Student: The target is a GLPGLI family protein from Elizabethkingia, possibly just one domain of it: MVQAIERKSGTSENTILVQDFKLNSFRIKTTDILDWKLTNDYKTVEKYKLQKATVSFGGRNWNVWFCNEIPLAEGPYKFNGLPGLVFEAEDTDGVFKYSLMKIENLSKSSAQPTLNVKNAVNITWEKYNKLLSDFYENPYQKERESAQKGNEIVYEDKEMKVQDFTKMTKDFQAMIRKNLPPYVEADKNFLLNKN

The starting binder is a nanobody, numbered sequentially along its chain: QVQLQESGGGTVQPGGSLKLSCSAAPEYAGSIYAMGWFRQAPGQEREFVAGINFRSGITYYADSVKGRFTISRDNAMNAVYLQMNSVKAEDTAVYYCAAITSDGDLTLAEDYDYWGQGTQVTVSS

Co-folded model of the target and the binder:
Amino acid sequence: MVQAIERKSGTSENTILVQDFKLNSFRIKTTDILDWKLTNDYKTVEKYKLQKATVSFGGRNWNVWFCNEIPLAEGPYKFNGLPGLVFEAEDTDGVFKYSLMKIENLSKSSAQPTLNVKNAVNITWEKYNKLLSDFYENPYQKERESAQKGNEIVYEDKEMKVQDFTKMTKDFQAMIRKNLPPYVEADKNFLLNKN
Amino acid sequence: QVQLQESGGGTVQPGGSLKLSCSAAPEYAGSIYAMGWFRQAPGQEREFVAGINFRSGITYYADSVKGRFTISRDNAMNAVYLQMNSVKAEDTAVYYCAAITSDGDLTLAEDYDYWGQGTQVTVSS
């Protein structure tokens, strides 16, 4: 699913690198405006004074703690735009938790990697989810076609016949439904539109 | 750019065995979707022999080598092997290793992005 995220500092423009089930790489560019609500809740972590803010984003409610003494309007994932550096972010159901582990000053000679993956194509979330859904419905299309041409297809030391791919498809779909990790933006899950 | 290195070709008697090897540099490990073997006899088109999908572990064999050849993968390296058993005169060819980096039909040569230089296998009495 999501491999990496990049944001140009000082903007709400995000680029997410994703892969489909066939290892094709895609870039999804979005502009994500967060409607932060600052609170009067404060806490101290080590020697940093943190202020709580909240936001509803991606179908989740988030509690976020930021330090205004570090005047970087940045944070993990898409959590930018607060008047200070985000130290902690957690959704109210406790599914995701981000914690700042380390701050470093990098030397001028350090190269900064970019999300410049060879062959990555720009795509929308809608089109990306259609690619995922199409493969989910027919994951063994090429294997089925190859077997029909007379090639031998072997899986787990067993020759697969054309009729075996129906069961393999159902097993694949069951495995995906069981093991698909939750999405940070819950409303981007491609399976939501399948049920 | 993926660089593929083949080895193991040579002369073998009919009914004998030979093992071909092909490796890619370790920095390409996450980029390879599948690898396969093709062969080409003089005056003929390159034909599919065997392939392995690195994600699913599914292996593919042309009908002409069914039951005689086995493709396998080295779990520690981006390497594949072609174990050739019960070889026949018709197996004489240059064998090419190839790789697909994202999406493709493992049995179609035109879908492979990278190719080795080839290694000669000769089956002779």

How does it sit?

Tutor: Every structure and binding outcome here is computed, and none is measured. The binder's Thr59 and Tyr61 form backbone hydrogen bonds with the target's strand residues Val154 and Glu152, while its Ile58 and Tyr60 rest beside the target's helical Glu143. In CDR3, Asp103 forms salt bridges with the target's Lys22 and Lys142, and Asp105 with its Lys149.

Student: Is the effect of the binder edit Gly57Ile on affinity positive, negative or null?

Tutor: Null, as predicted, so the starting design remains the incumbent, our best so far. This CDR2 position only grazes the target's Val154 with either residue, so the added bulk appears to gain nothing.

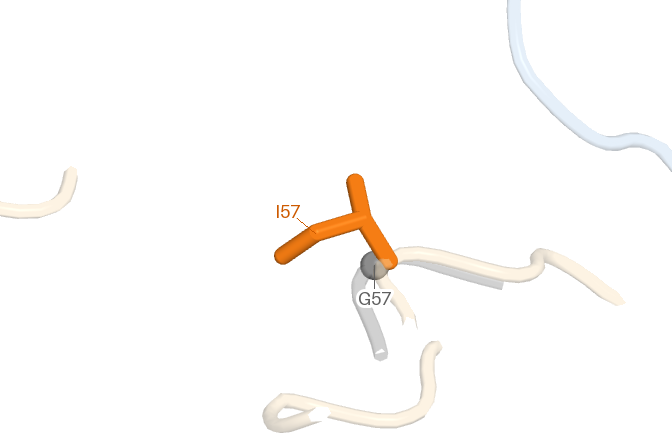
Gly57Ile has no target residue near enough to draw; close-ups show old side chains gray, new ones orange and target residues blue. These views use one predicted model apiece and draw its polar contacts as dashes; only those that persist from model to model count as bonds in the text.

Student: Claim: the Gly57Asp, Asp105Val mutant binds better than the incumbent. Agree or disagree?

Tutor: Disagree; it is predicted to bind far worse, and cannot be placed reliably. Valine cannot keep Asp105's salt bridge to the target's Lys149, but the new charge at 57 may also contribute.

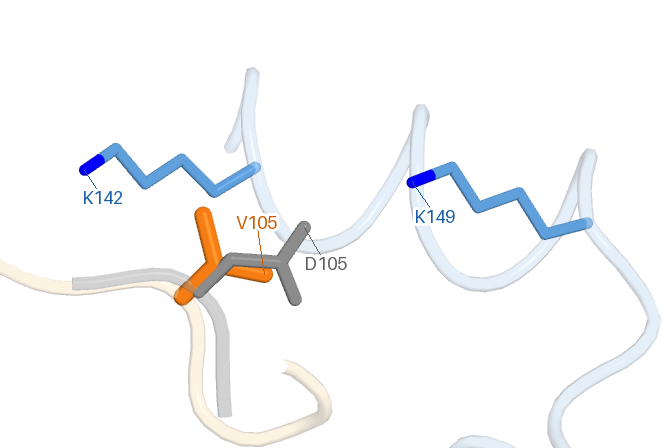
Asp105Val is shown with the target's Lys142 and Lys149.

Student: I'm worried Leu108Lys might wreck binding. Should I be?

Tutor: No, predicted binding is about unchanged. This CDR3 leucine has no consistent target contact. Lysine brings a like charge near the target's Lys149, while the binder's Asp103 gains a backbone hydrogen bond with the target's Lys22. The incumbent stays.

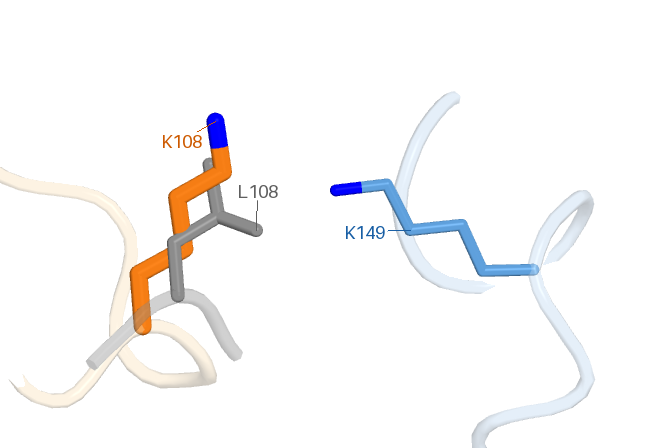
Leu108Lys is shown with the target's Lys149.

Student: Is the effect of Asp105Met positive, negative or null?

Tutor: Negative for predicted affinity, with no dependable binding arrangement. Methionine cannot pair its side chain with the target's Lys149 as aspartate does, which suggests that the charge is useful.

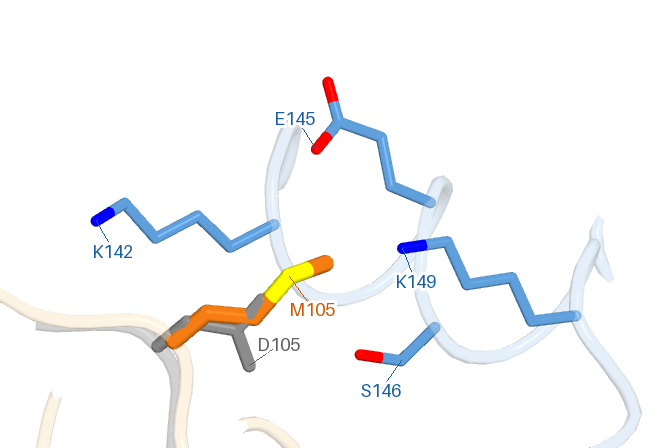
Asp105Met is shown with the target's Lys142, Glu145, Ser146 and Lys149.

Student: Claim: Asp105Glu improves on the incumbent. Agree?

Tutor: Disagree; it's about equal in the predictions, so it isn't kept. Glutamate loses the bridge to the target's Lys149 and only brushes its Lys142, while the binder's Asp103 gains a backbone bond with the target's Lys22. Negative charge near these lysines may matter more than one particular pairing.

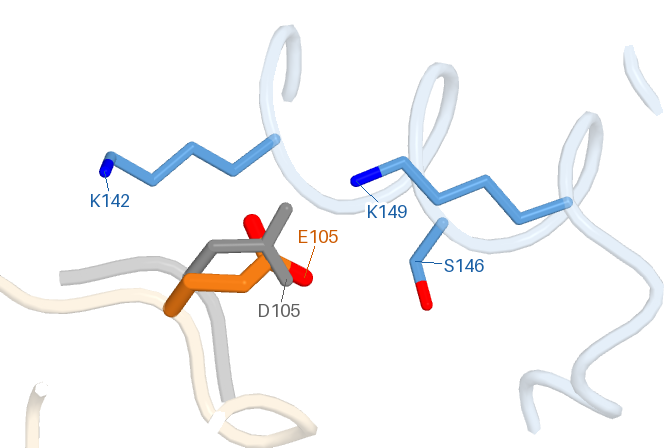
Asp105Glu is shown with the target's Lys142, Ser146 and Lys149.

Student: Should I worry that Tyr114Phe might wreck binding?

Tutor: No, it seems to leave modelled binding alone, and the incumbent stands. Neither ring at this CDR3 position keeps contact with the target. The framework's Lys66 loses a salt bridge to the target's Glu159 without evident cost.

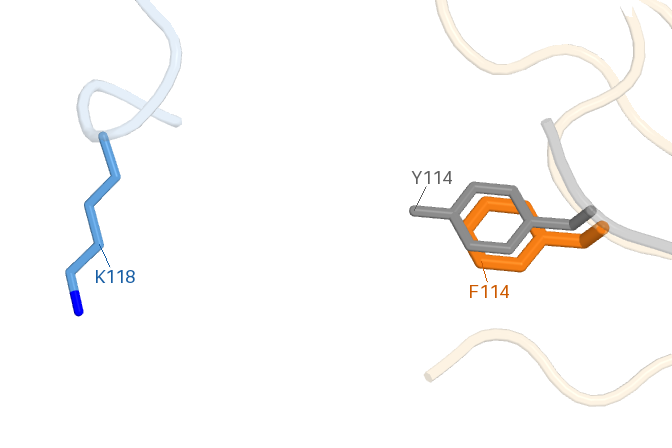
Tyr114Phe is shown with the target's Lys118.

Student: Are Ile58Val and Asp103Leu together positive, negative or null?

Tutor: Strongly negative for predicted affinity, leaving the placement uncertain. Valine shortens a side chain nestled against the target's Tyr140, Glu143 and Tyr155, and leucine removes the charge that pairs with its Lys22 and Lys142. Either or both could be responsible.

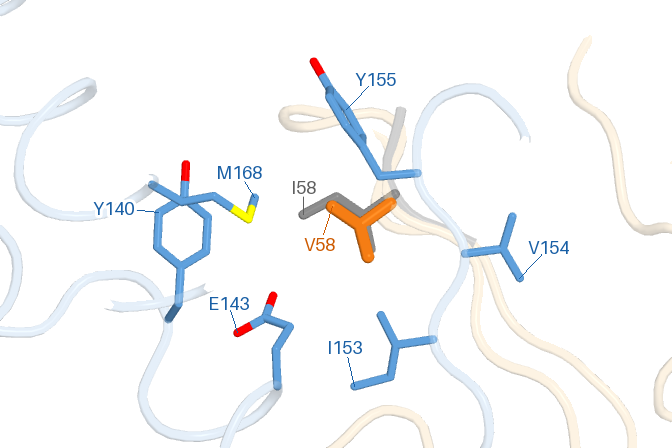
Ile58Val is shown with target residues including Tyr140, Glu143 and Tyr155.

Student: Claim: the Asp105Thr mutant is the better binder. Agree?

Tutor: Disagree; it is expected to bind worse, and no trustworthy arrangement emerges. Threonine is polar but cannot form a salt bridge with the target's Lys149. Alongside methionine and glutamate, this suggests that the position prefers an acid.

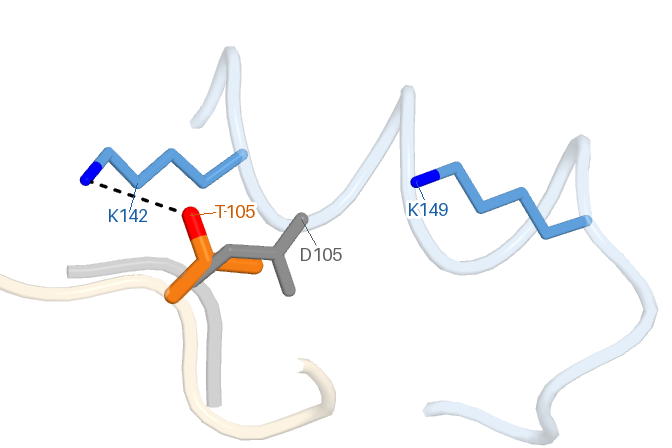
Asp105Thr is shown with the target's Lys142 and Lys149.

Student: I'm worried about Thr59Arg with Thr107Val. Should I be?

Tutor: No, they are predicted to enhance binding, and this mutant becomes the incumbent. In CDR2, Arg59 keeps the backbone pairing with the target's Val154 but loses threonine's additional hydrogen bond. In CDR3, Val107 still skims the target's Ser146 and Asn151, but no longer its Lys149. These contacts don't explain the gain, and neither edit can be credited alone.

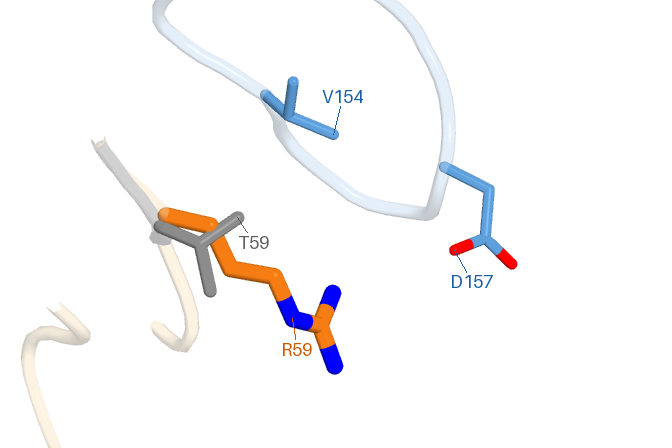
Thr59Arg is shown with the target's Val154 and Asp157.

Student: Is the effect of Ile58Ala positive, negative or null?

Tutor: Negative, with a large predicted loss and no reliable placement. Alanine's methyl group probably cannot fill the space isoleucine occupies against the target's Tyr140, Glu143 and Tyr155. As a lone edit, it points directly to this side chain's importance.

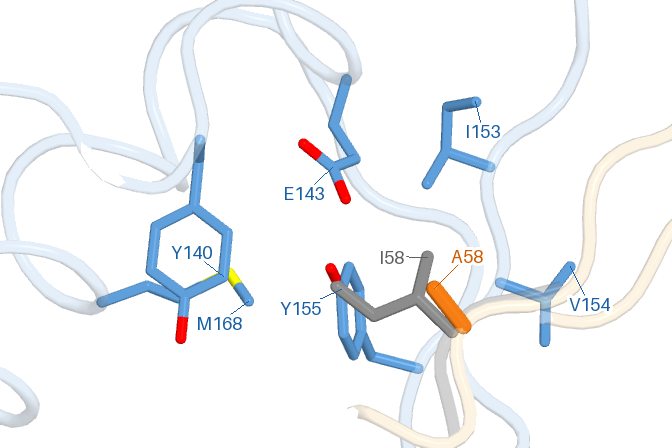
Ile58Ala is shown with target residues including Tyr140, Glu143 and Tyr155.

Student: Claim: Gly57Phe with Tyr60Gly beats the incumbent. Agree?

Tutor: Disagree; computed binding is far worse, and the complex is unresolved. Tyr60 hydrogen-bonds to the target's Glu143 and lies against its Ser146 and Ile153, and glycine has no side chain to do either. That is a plausible cause, though a ring at 57, beside the target's Val154, may also hurt.

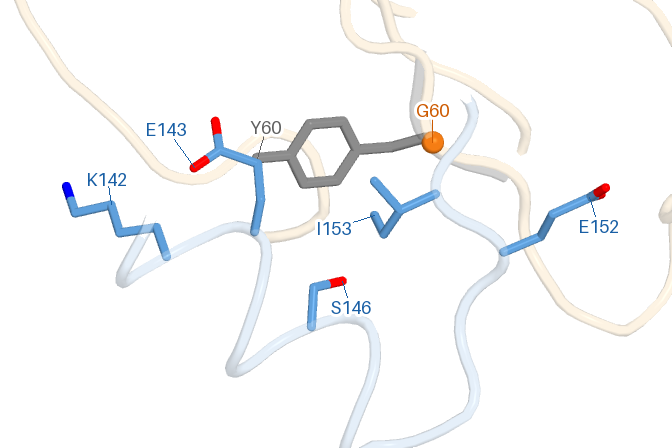
Tyr60Gly is shown with target residues including Glu143, Ser146 and Ile153.

Student: Should I worry about Asp103Phe?

Tutor: Yes, binding is predicted to worsen. Phenylalanine still leans on the target's Lys22 but loses the salt bridges to it and Lys142. The binder's Tyr33 also loses contact with the target's Leu23, and its Ser102 a hydrogen bond to the target's Asn24. Bulk seems a poor substitute for charge here.

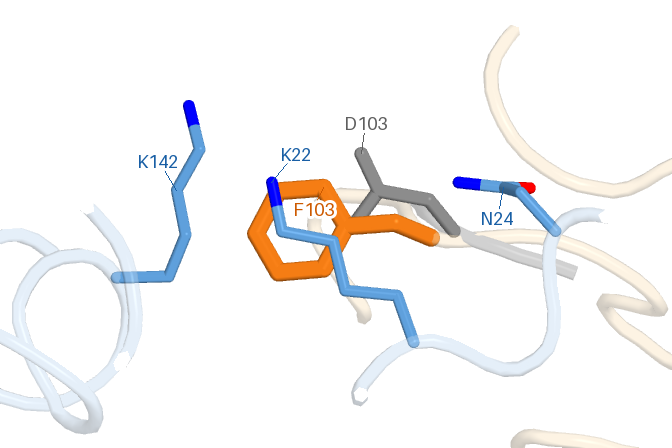
Asp103Phe is shown with the target's Lys22, Asn24 and Lys142.

Student: Is the effect of Arg55Gln positive, negative or null?

Tutor: Positive for predicted affinity, so it joins the incumbent. Both residues at this CDR2 position rest against the target's Leu23, and the binder's Ser102 loses its hydrogen bond to the target's Asn24. Shedding positive charge near a lysine-bearing surface might help, but the contacts don't establish why.

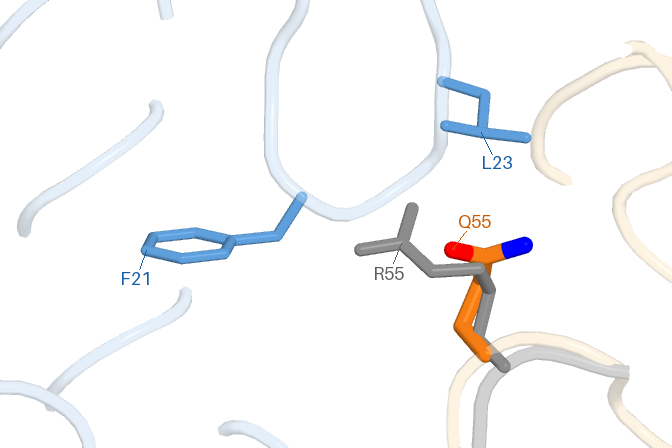
Arg55Gln is shown with the target's Phe21 and Leu23.

Student: Claim: the Tyr33Lys mutant binds better. Agree?

Tutor: Disagree; modelled binding is about equal, so tyrosine stays. This CDR1 position trades contact with the target's Lys22 and Leu23 for a hydrogen bond to its Asn24, and the binder's Gln55 gains one to the backbone of the target's Phe21. The exchanges may balance.

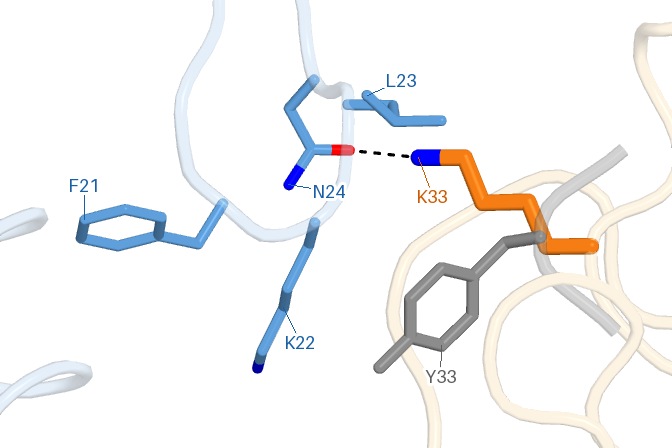
Tyr33Lys is shown with the target's Phe21, Lys22, Leu23 and Asn24.

Student: Might Asn53Asp with Tyr60Lys wreck binding?

Tutor: Yes, it is predicted to become far worse. In CDR2, Asn53 lightly touches the target's Glu143, and aspartate puts a like charge beside it. Lys60 still lies against the target's Glu143, Ser146 and Ile153 but lacks tyrosine's hydrogen bond. Repulsion and the missing bond could both contribute.

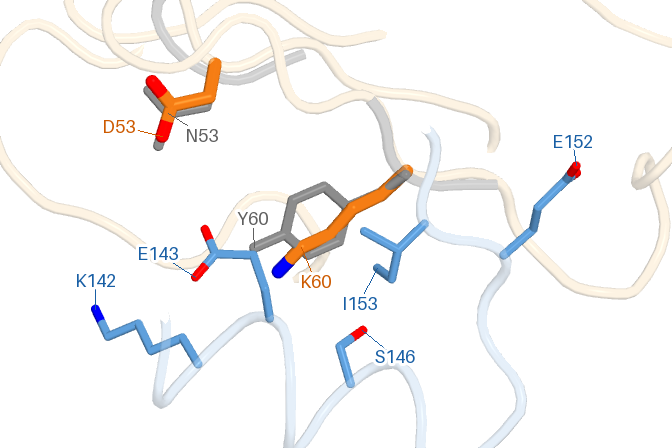
Tyr60Lys and Asn53Asp are shown with target residues including Glu143, Ser146 and Ile153.

Student: Is the effect of Ile100Met positive, negative or null?

Tutor: Negative in the predictions. Neither side chain at this CDR3 position holds a target contact, and the binder's Gly104 actually gains a backbone hydrogen bond to the target's Lys142. The contacts leave the loss unexplained; isoleucine may support the loop's shape.

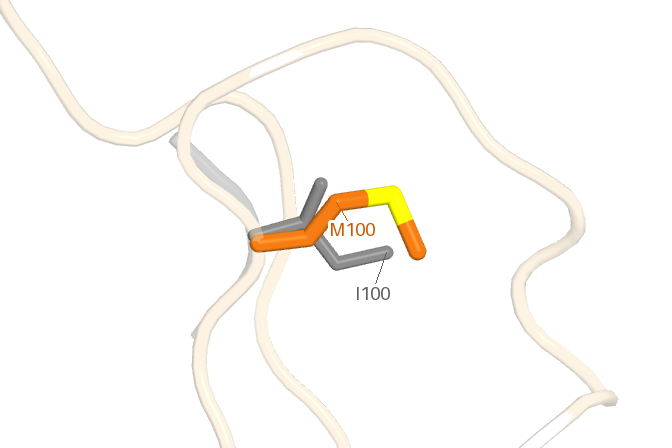
Ile100Met is shown with no target residue near enough to draw.

Student: Claim: Asn53Leu improves on the incumbent. Agree?

Tutor: Agree, it is predicted to bind better and becomes the incumbent. Like asparagine, leucine only grazes the target's Glu143, and the binder's Gln55 loses contact with the target's Leu23. No new contact accounts for the gain, though leucine might settle CDR2 more favorably.

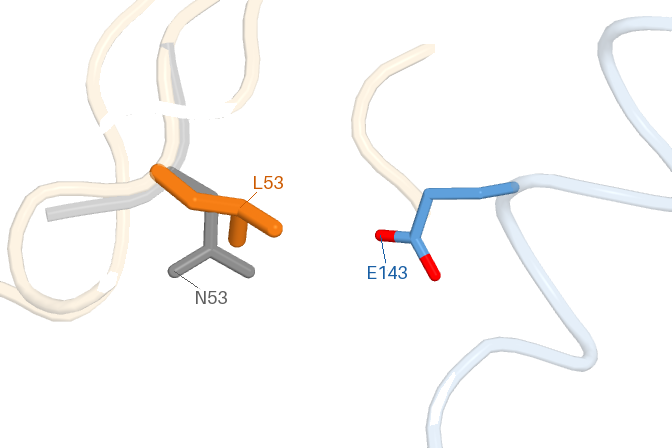
Asn53Leu is shown with the target's Glu143.

Student: Which design is best overall?

Tutor: The one carrying Asn53Leu, Arg55Gln, Thr59Arg and Thr107Val: QVQLQESGGGTVQPGGSLKLSCSAAPEYAGSIYAMGWFRQAPGQEREFVAGILFQSGIRYYADSVKGRFTISRDNAMNAVYLQMNSVKAEDTAVYYCAAITSDGDLVLAEDYDYWGQGTQVTVSS

It is predicted to bind far better than the start, with moderate confidence in its interface. Its Arg59 now lies against the target's Val154 and forms a salt bridge with Asp157. Its Asp103 keeps the bridge to the target's Lys22 and hydrogen-bonds to Asn24, while the starting bridges to Lys142 and Lys149 no longer appear.

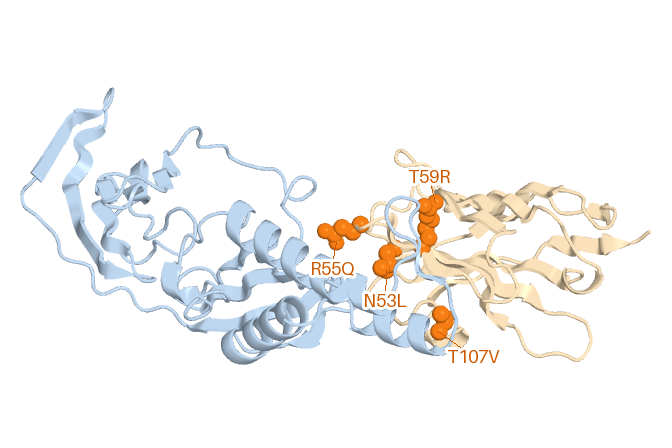
The final complex has the target pale blue, the binder pale orange and side chains that differ from the start as orange spheres.

Student: So what does this target want from a binder?

Tutor: The predictions favor backbone pairing from binder positions 59 and 61 to the target's Val154 and Glu152. They favor a substantial hydrophobic side chain at 58, against the target's Tyr140 and Tyr155, and probably tyrosine at 60, bonding to its Glu143. In CDR3 they favor aspartate at 103 and an acid at 105, toward the target's lysines. Leucine at 53, glutamine at 55 and the combination of arginine at 59 with valine at 107 also fare well, for less certain reasons. They disfavor alanine at 58, neutralizing either acid and methionine at 100. Evidence from paired edits also cautions against replacing Tyr60 or putting an acid beside the target's Glu143.